Nanobody mutations against an anti-sigma factor antagonist

Target, an anti-sigma factor antagonist from an Armatimonadota bacterium: MAEAWRVSRLQIEVKYQDNIPIIAASGECDLITSRKLKETIDNLIATGHCKIIFDFTNMTYIDSSGFRTLLDAKKKTSLKGGDIVLVSPSSPVERVYKLLHLDELIVRTDEVESAVQKLETLSCS

Starting nanobody (VHH): QVQLQESGGGLVQPGGSLRLSCAASGSIASMFFTGWYRQPPGKQREWVATIISDGDTFYADSVKGRFAISRDNAKNTVYLQMNDLKPEDTAVYYCNAPNDEENSWGQGTQVTVSS

The site on the target is largely helical. Phe67, Leu71, Val96, Leu99 and Leu100 form a hydrophobic surface with the loop residues Leu102 and Leu105. Its polar residues are Asp63, Ser64, Arg68, Asp72, Lys74, Lys75, His101 and Glu104. Numbering is sequential along each chain and follows no antibody scheme.

In the starting binder, CDR1 puts Phe33 on the hydrophobic surface, CDR2 forms salt bridges with target Arg68 and Lys75, and CDR3 and the framework meet target His101. All structures and binding changes here are computed predictions, with nothing measured.

1. N99I, in CDR3, scores far below the starting design. Binder Asn99 only grazes target Leu99 and Leu100, so a hydrophobic replacement might seem suitable, yet the variant cannot be placed reliably on the target. The contacts do not explain this, though the asparagine may support the loop's shape.

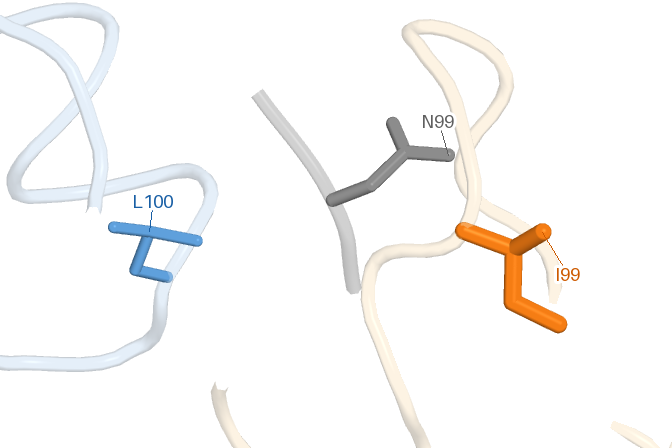
N99I laid onto the earlier pose near target Leu100, with the old side chain gray, the new one orange and the target blue. Each close-up shows one of several predicted models, with close polar atoms joined by dashes; the text counts only contacts that most of the models share.

2. With N96L+N103S, predicted affinity rises, and this variant becomes the running best. In CDR3, Leu96 packs against target His101, which Asn96 hardly reached. Binder Ser103 keeps the hydrogen bond to that histidine and adds one to the backbone of target Leu99. Elsewhere, binder Tyr37 and Thr57 gain hydrogen bonds, while Asp56 loses its salt bridge to target Lys75. A better fit around the histidine is plausible, but neither mutation can be credited alone.

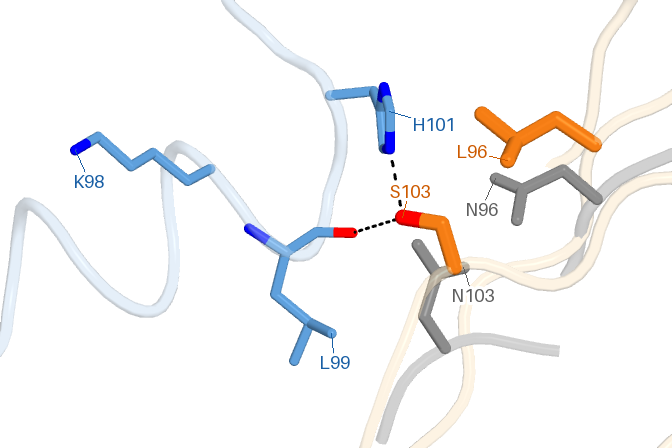
N96L+N103S with target Lys98, Leu99 and His101.

3. F58Q+S103T is predicted to weaken binding. Phe58 in CDR2 lies against target Leu71, Lys75 and Leu105, whereas the glutamine meets Glu104 and Leu105. Binder Thr103 hydrogen-bonds to target Arg95 in place of the serine's partners. The pose shifts, and binder Phe33 loses part of its packing. Either the missing ring or the branched threonine could be responsible.

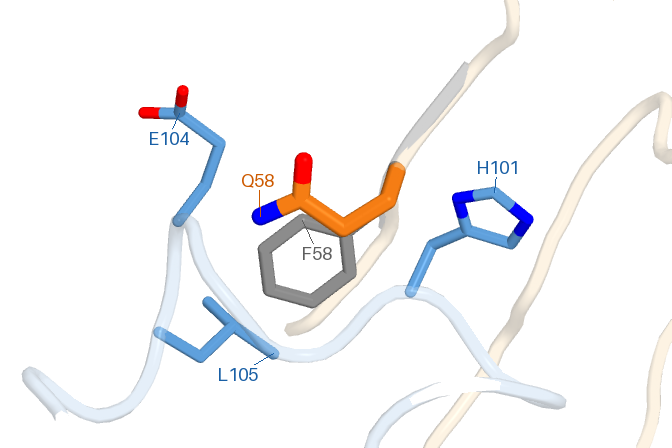
F58Q with target His101, Glu104 and Leu105, the old binder laid onto the new pose.

4. F32H leaves predicted affinity about the same and is not kept. Like Phe32, the CDR1 histidine rests on target Ser64, and it also packs against and hydrogen-bonds to Arg68. A more polar ring seems acceptable here, although the added bond brings no clear gain.

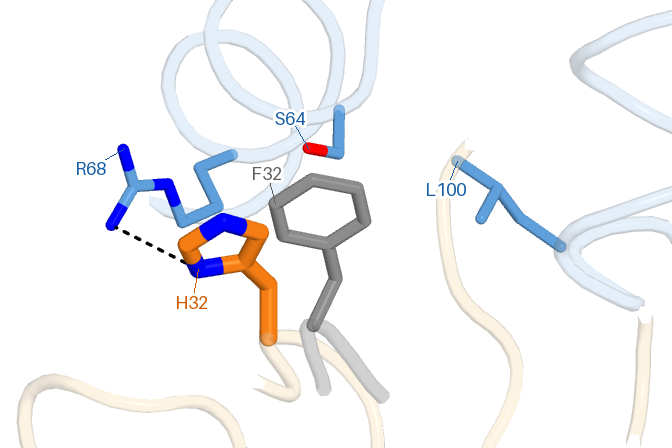
F32H beside target Ser64, Arg68 and Leu100.

5. F33V+T50K scores level with the running best, which stays in place. Binder Phe33 contacts target Phe67, Arg68, Leu71, Leu100 and Leu102. The smaller valine keeps only Leu100, but binder Phe32 takes over much of the vacated surface. In CDR2, Lys50 retains the threonine's contact with target Leu105, bonds to the His101 backbone and forms a salt bridge with Glu104. Gains and losses may cancel.

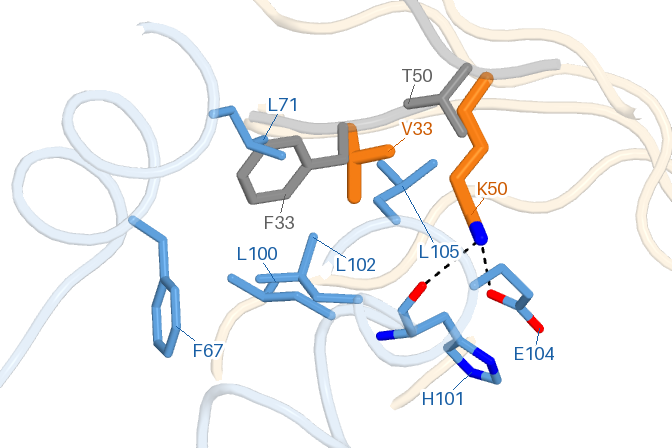
F33V+T50K among target Phe67, Leu71, Leu100, His101, Glu104 and Leu105.

6. D100M is strongly disfavored by the calculation. In the running best, Asp100 of CDR3 merely brushes target Leu99, and with methionine no dependable pose emerges. So light a contact does not account for the loss, although the aspartate does hydrogen-bond to target Ser64 in the starting design.

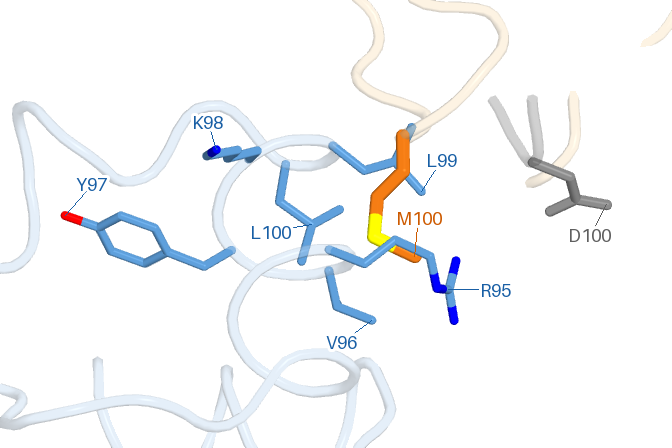
D100M laid onto the earlier pose, with target Arg95 through Leu100.

7. Predicted affinity falls sharply with F32S. Binder Phe32 sits against target Ser64, while the serine variant has no well-defined placement. Since histidine is tolerated at this position, the loss of a bulky ring is a likelier cause than polarity alone.

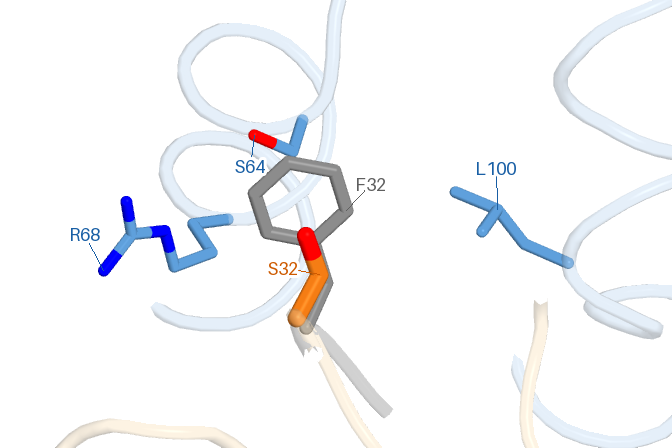
F32S laid onto the earlier pose near target Ser64, Arg68 and Leu100.

8. F33D+S103N scores far below the running best. The complex becomes too uncertain to assign new contacts. Binder position 103, bonded to target Leu99 and His101 as serine, simply returns to its starting residue. Suspicion therefore falls on binder Asp33, which puts a charge where phenylalanine met the target's leucines, but the pair does not isolate it.

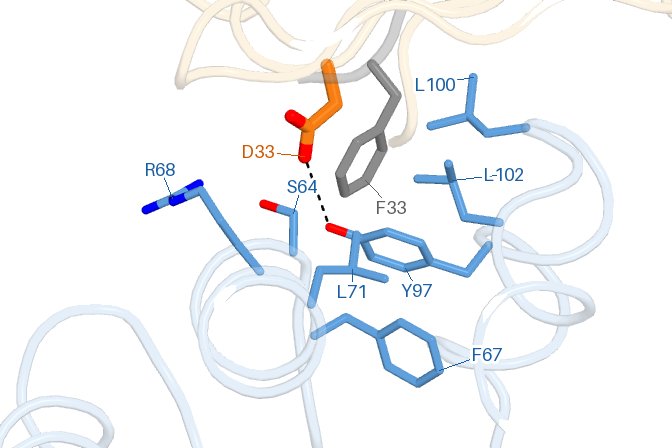
F33D with target residues including Phe67, Leu71, Leu100 and Leu102.

9. S53D is predicted to strengthen binding and joins N96L+N103S in the running best. Ser53 in CDR2 hydrogen-bonds to target Arg68, and aspartate turns this into a salt bridge. Binder Asp54 also pairs with the arginine, and Phe32 gains packing against it. Matching a positive target residue with negative charge probably explains the gain.

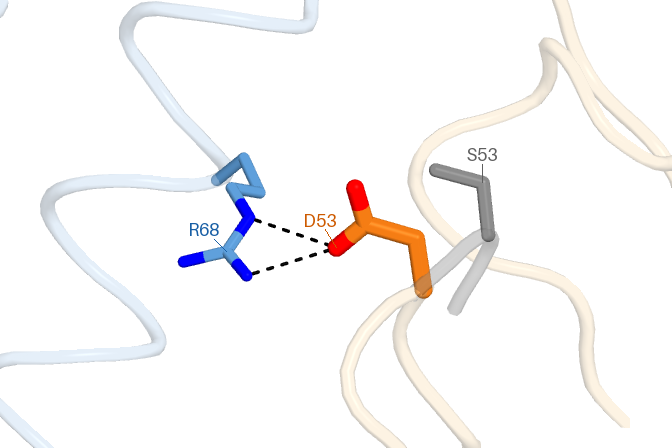
S53D beside target Arg68.

10. With F33R+L96Y, predicted affinity decreases steeply. Binder Arg33 gives up the phenylalanine's contacts with target Ser64, Leu71 and Leu100, reaching instead to the His101 backbone and Leu105. Binder Tyr96 scarcely meets target His101, where leucine packed. Charge near the hydrophobic surface and an oversized residue beside the histidine could both contribute.

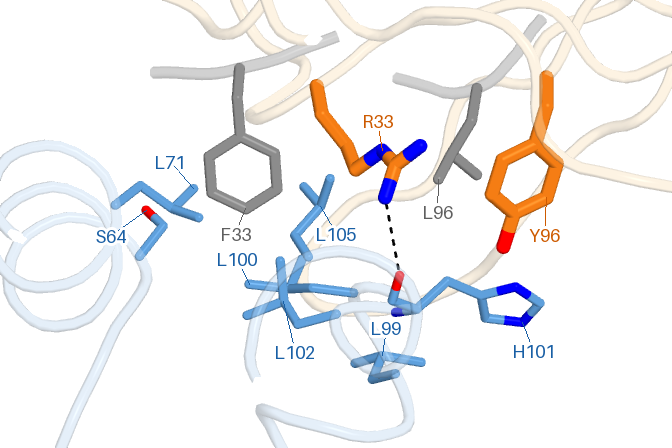
F33R+L96Y with target Ser64, Leu71, Leu100, His101 and Leu105.

11. P98A is favored by the calculation and is carried forward. Alanine, like proline, packs from CDR3 against target Leu100. Binder Ile52 gains contact with target Leu71, while binder Ser103 loses its bond to the target Leu99 backbone. These exchanges offer no clear explanation, but removing the rigid proline may let the loop settle differently.

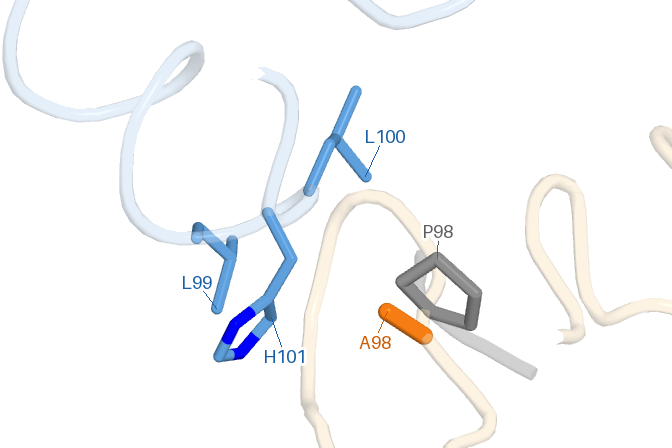
P98A near target Leu99, Leu100 and His101.

12. D56N makes little difference to predicted affinity and is not adopted. Asp56 in CDR2 lies against target Lys75 but close to the like-charged Asp72. Asparagine removes that repulsion and also loses the lysine contact, so the effects may offset each other.

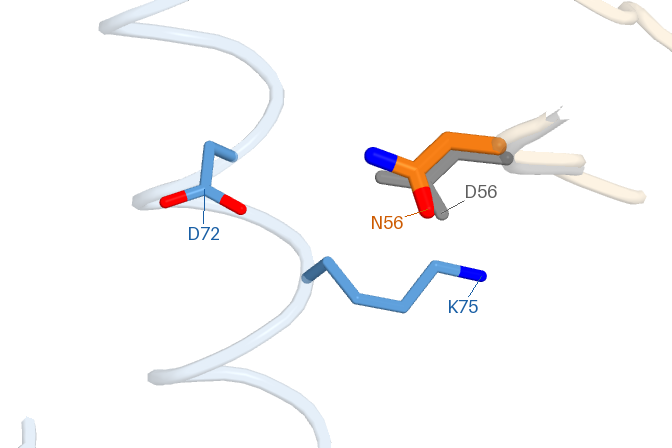
D56N with target Asp72 and Lys75.

13. N99K+S103D is predicted to weaken binding greatly. Binder Lys99 skims target Leu99 and Leu100 as asparagine did, and binder Asp103 keeps the hydrogen bond to target His101. The losses lie elsewhere, as binder Phe33 and Ala98 come away from target Leu102 and Leu100, respectively. This suggests an indirect effect through the shape of CDR3.

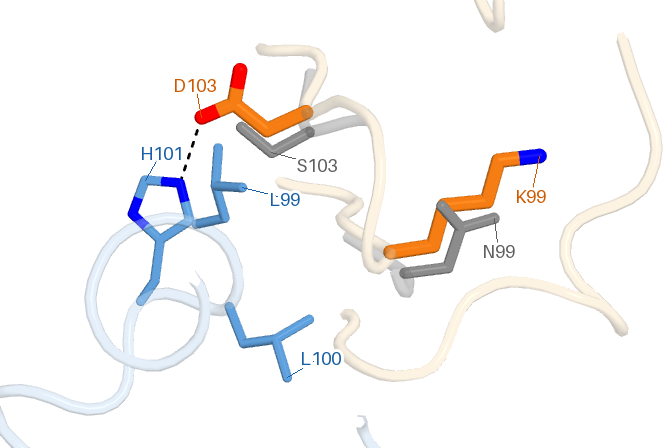
N99K+S103D beside target Leu99, Leu100 and His101.

14. D56W+D100M scores about the same as the running best and is not retained. Binder Trp56 stays against target Lys75 and replaces the repulsion from Asp72 with a hydrogen bond. Binder Met100 loses the hydrogen bonds that aspartate now makes to target Ser64, but reaches the hydrophobic Phe67 and Val96. The contrast with variant 6 shows that context matters, and the tolerance could come from D56W or from the intervening S53D and P98A.

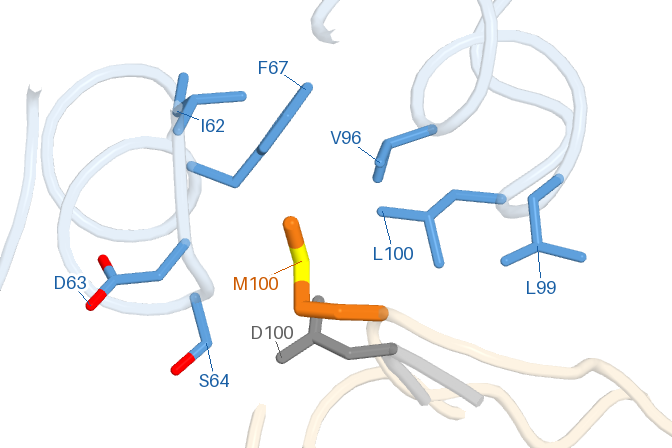
D100M with target residues including Asp63, Ser64, Phe67 and Val96.

15. Predicted affinity falls with F32Y+S103D. Binder Phe32 by now spans target Ser64, Arg68, Leu71 and Leu100, whereas tyrosine keeps only Ser64. Binder Asp103 still bonds to target His101 and adds contact with Leu99. The tyrosine hydroxyl may fit poorly near the leucines, though S103D also appears in disfavored variant 13.

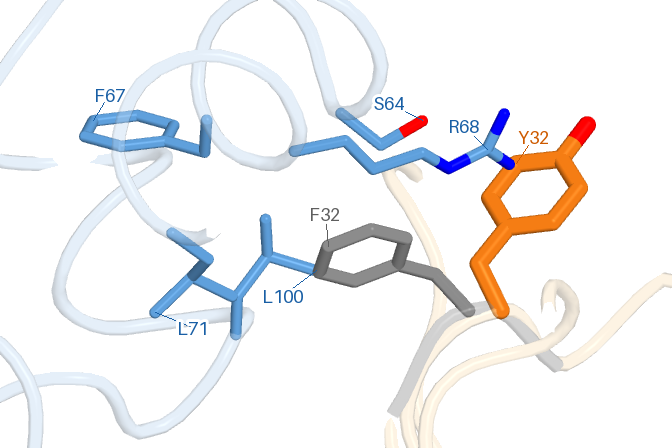
F32Y among target Ser64, Phe67, Arg68, Leu71 and Leu100.

16. F32K+T50I scores below the running best. Binder Lys32 holds on to target Ser64 but loses Arg68, Leu71 and Leu100, and binder Ile50 meets target Leu105 just as threonine did. Other CDR2 packing is lost as well. A flexible, positive side chain is plausibly a poor match for leucines and an arginine, although its effect is not separated from that of T50I.

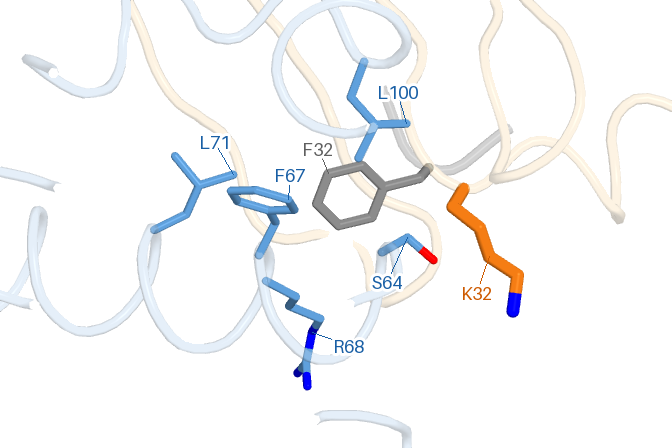
F32K with target Ser64, Phe67, Arg68, Leu71 and Leu100.

17. With F33I, predicted affinity increases, giving a new running best. Binder Phe33 at this stage contacts target His101, Leu102 and Leu105, while isoleucine only lightly meets Leu100 and Leu102. The contacts alone do not explain the gain. With binder Phe32 covering target Leu71 and Leu100, a smaller nonpolar neighbor may be easier to accommodate, which fits the tolerance of valine in variant 5.

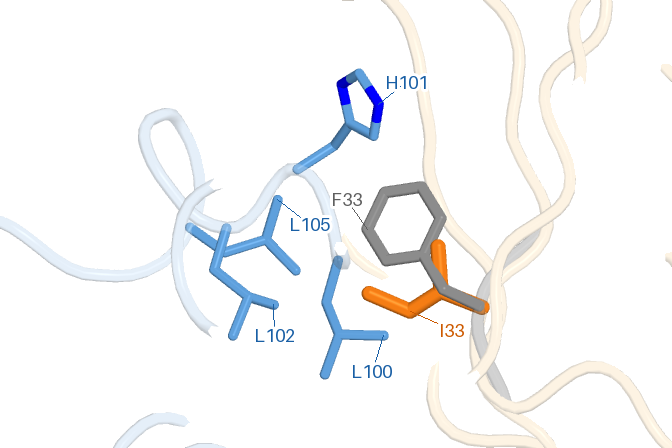
F33I near target Leu100, His101, Leu102 and Leu105.

18. T57E+A98M is heavily disfavored by the calculation. Glu57 in CDR2 keeps the hydrogen bond to target Lys75, which is made by the binder's backbone. Binder Met98 retains target Leu100 and extends to Ser64. The pose moves, and binder Phe32 leaves target Leu71 and Leu100. The long methionine may displace the binder, but a role for the new charge cannot be excluded.

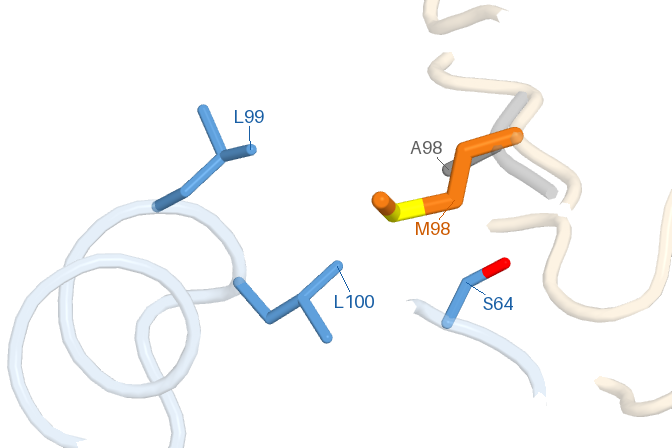
A98M with target Ser64, Leu99 and Leu100, the old binder laid onto the new pose.

19. D54G leaves predicted affinity essentially unchanged and is not kept. Asp54 in CDR2 now has only marginal contact with target Arg68, as does glycine. Binder Asp53 gains a backbone hydrogen bond to the arginine and appears to be a sufficient partner for it.

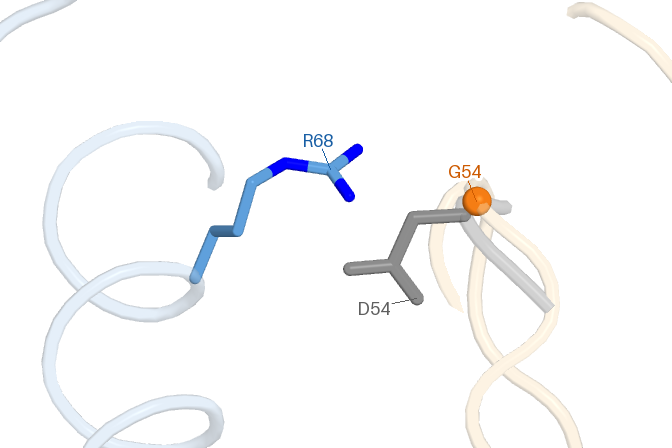
D54G beside target Arg68.

The best design overall carries F33I+S53D+N96L+P98A+N103S. It scores far above the starting design, and its interface is predicted with confidence.

Final nanobody: QVQLQESGGGLVQPGGSLRLSCAASGSIASMFITGWYRQPPGKQREWVATIIDDGDTFYADSVKGRFAISRDNAKNTVYLQMNDLKPEDTAVYYCLAANDEESSWGQGTQVTVSS

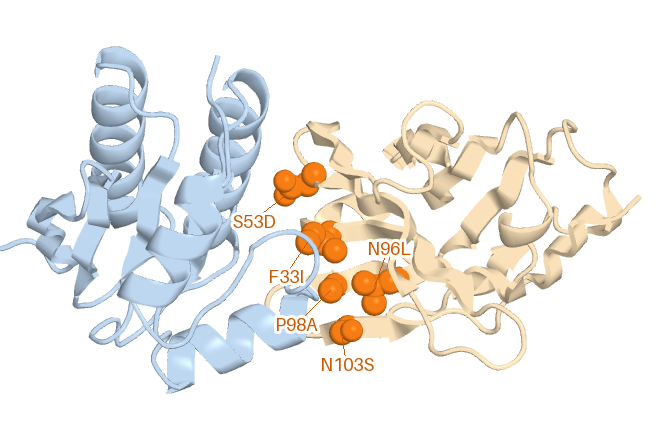
The final complex, with the target pale blue, the binder pale orange and the side chains that differ from the start as orange spheres.

The predictions favor a binder that covers the target's leucines with nonpolar side chains. Binder Phe32 lies on target Leu71 and Leu100, supported by binder Ile52 and Phe58 at Leu71, while binder Trp47, Thr50 and Phe58 cover target Leu105. The preferred CDR1 pairs a ring at position 32 with a medium-sized hydrophobic residue at 33, and CDR3 does best with a small alanine at 98.

Around that surface, the predictions favor an acidic residue at binder position 53 for target Arg68, and the combination of binder Leu96 and Ser103 for target His101, alongside framework Trp105. Binder Asp100 supplies hydrogen bonds to target Ser64, and the effect of replacing it depends on context. Binder positions 54 and 56 accept the substitutions tried.

In the binder, the calculations argue against serine at 32 and against replacing Asn99, despite its slight contact with the target. On the weaker evidence of paired mutations, they also discourage charge at 32, 33 or 103, tyrosine at 32 or 96, a long side chain at 98 and loss of the ring at 58.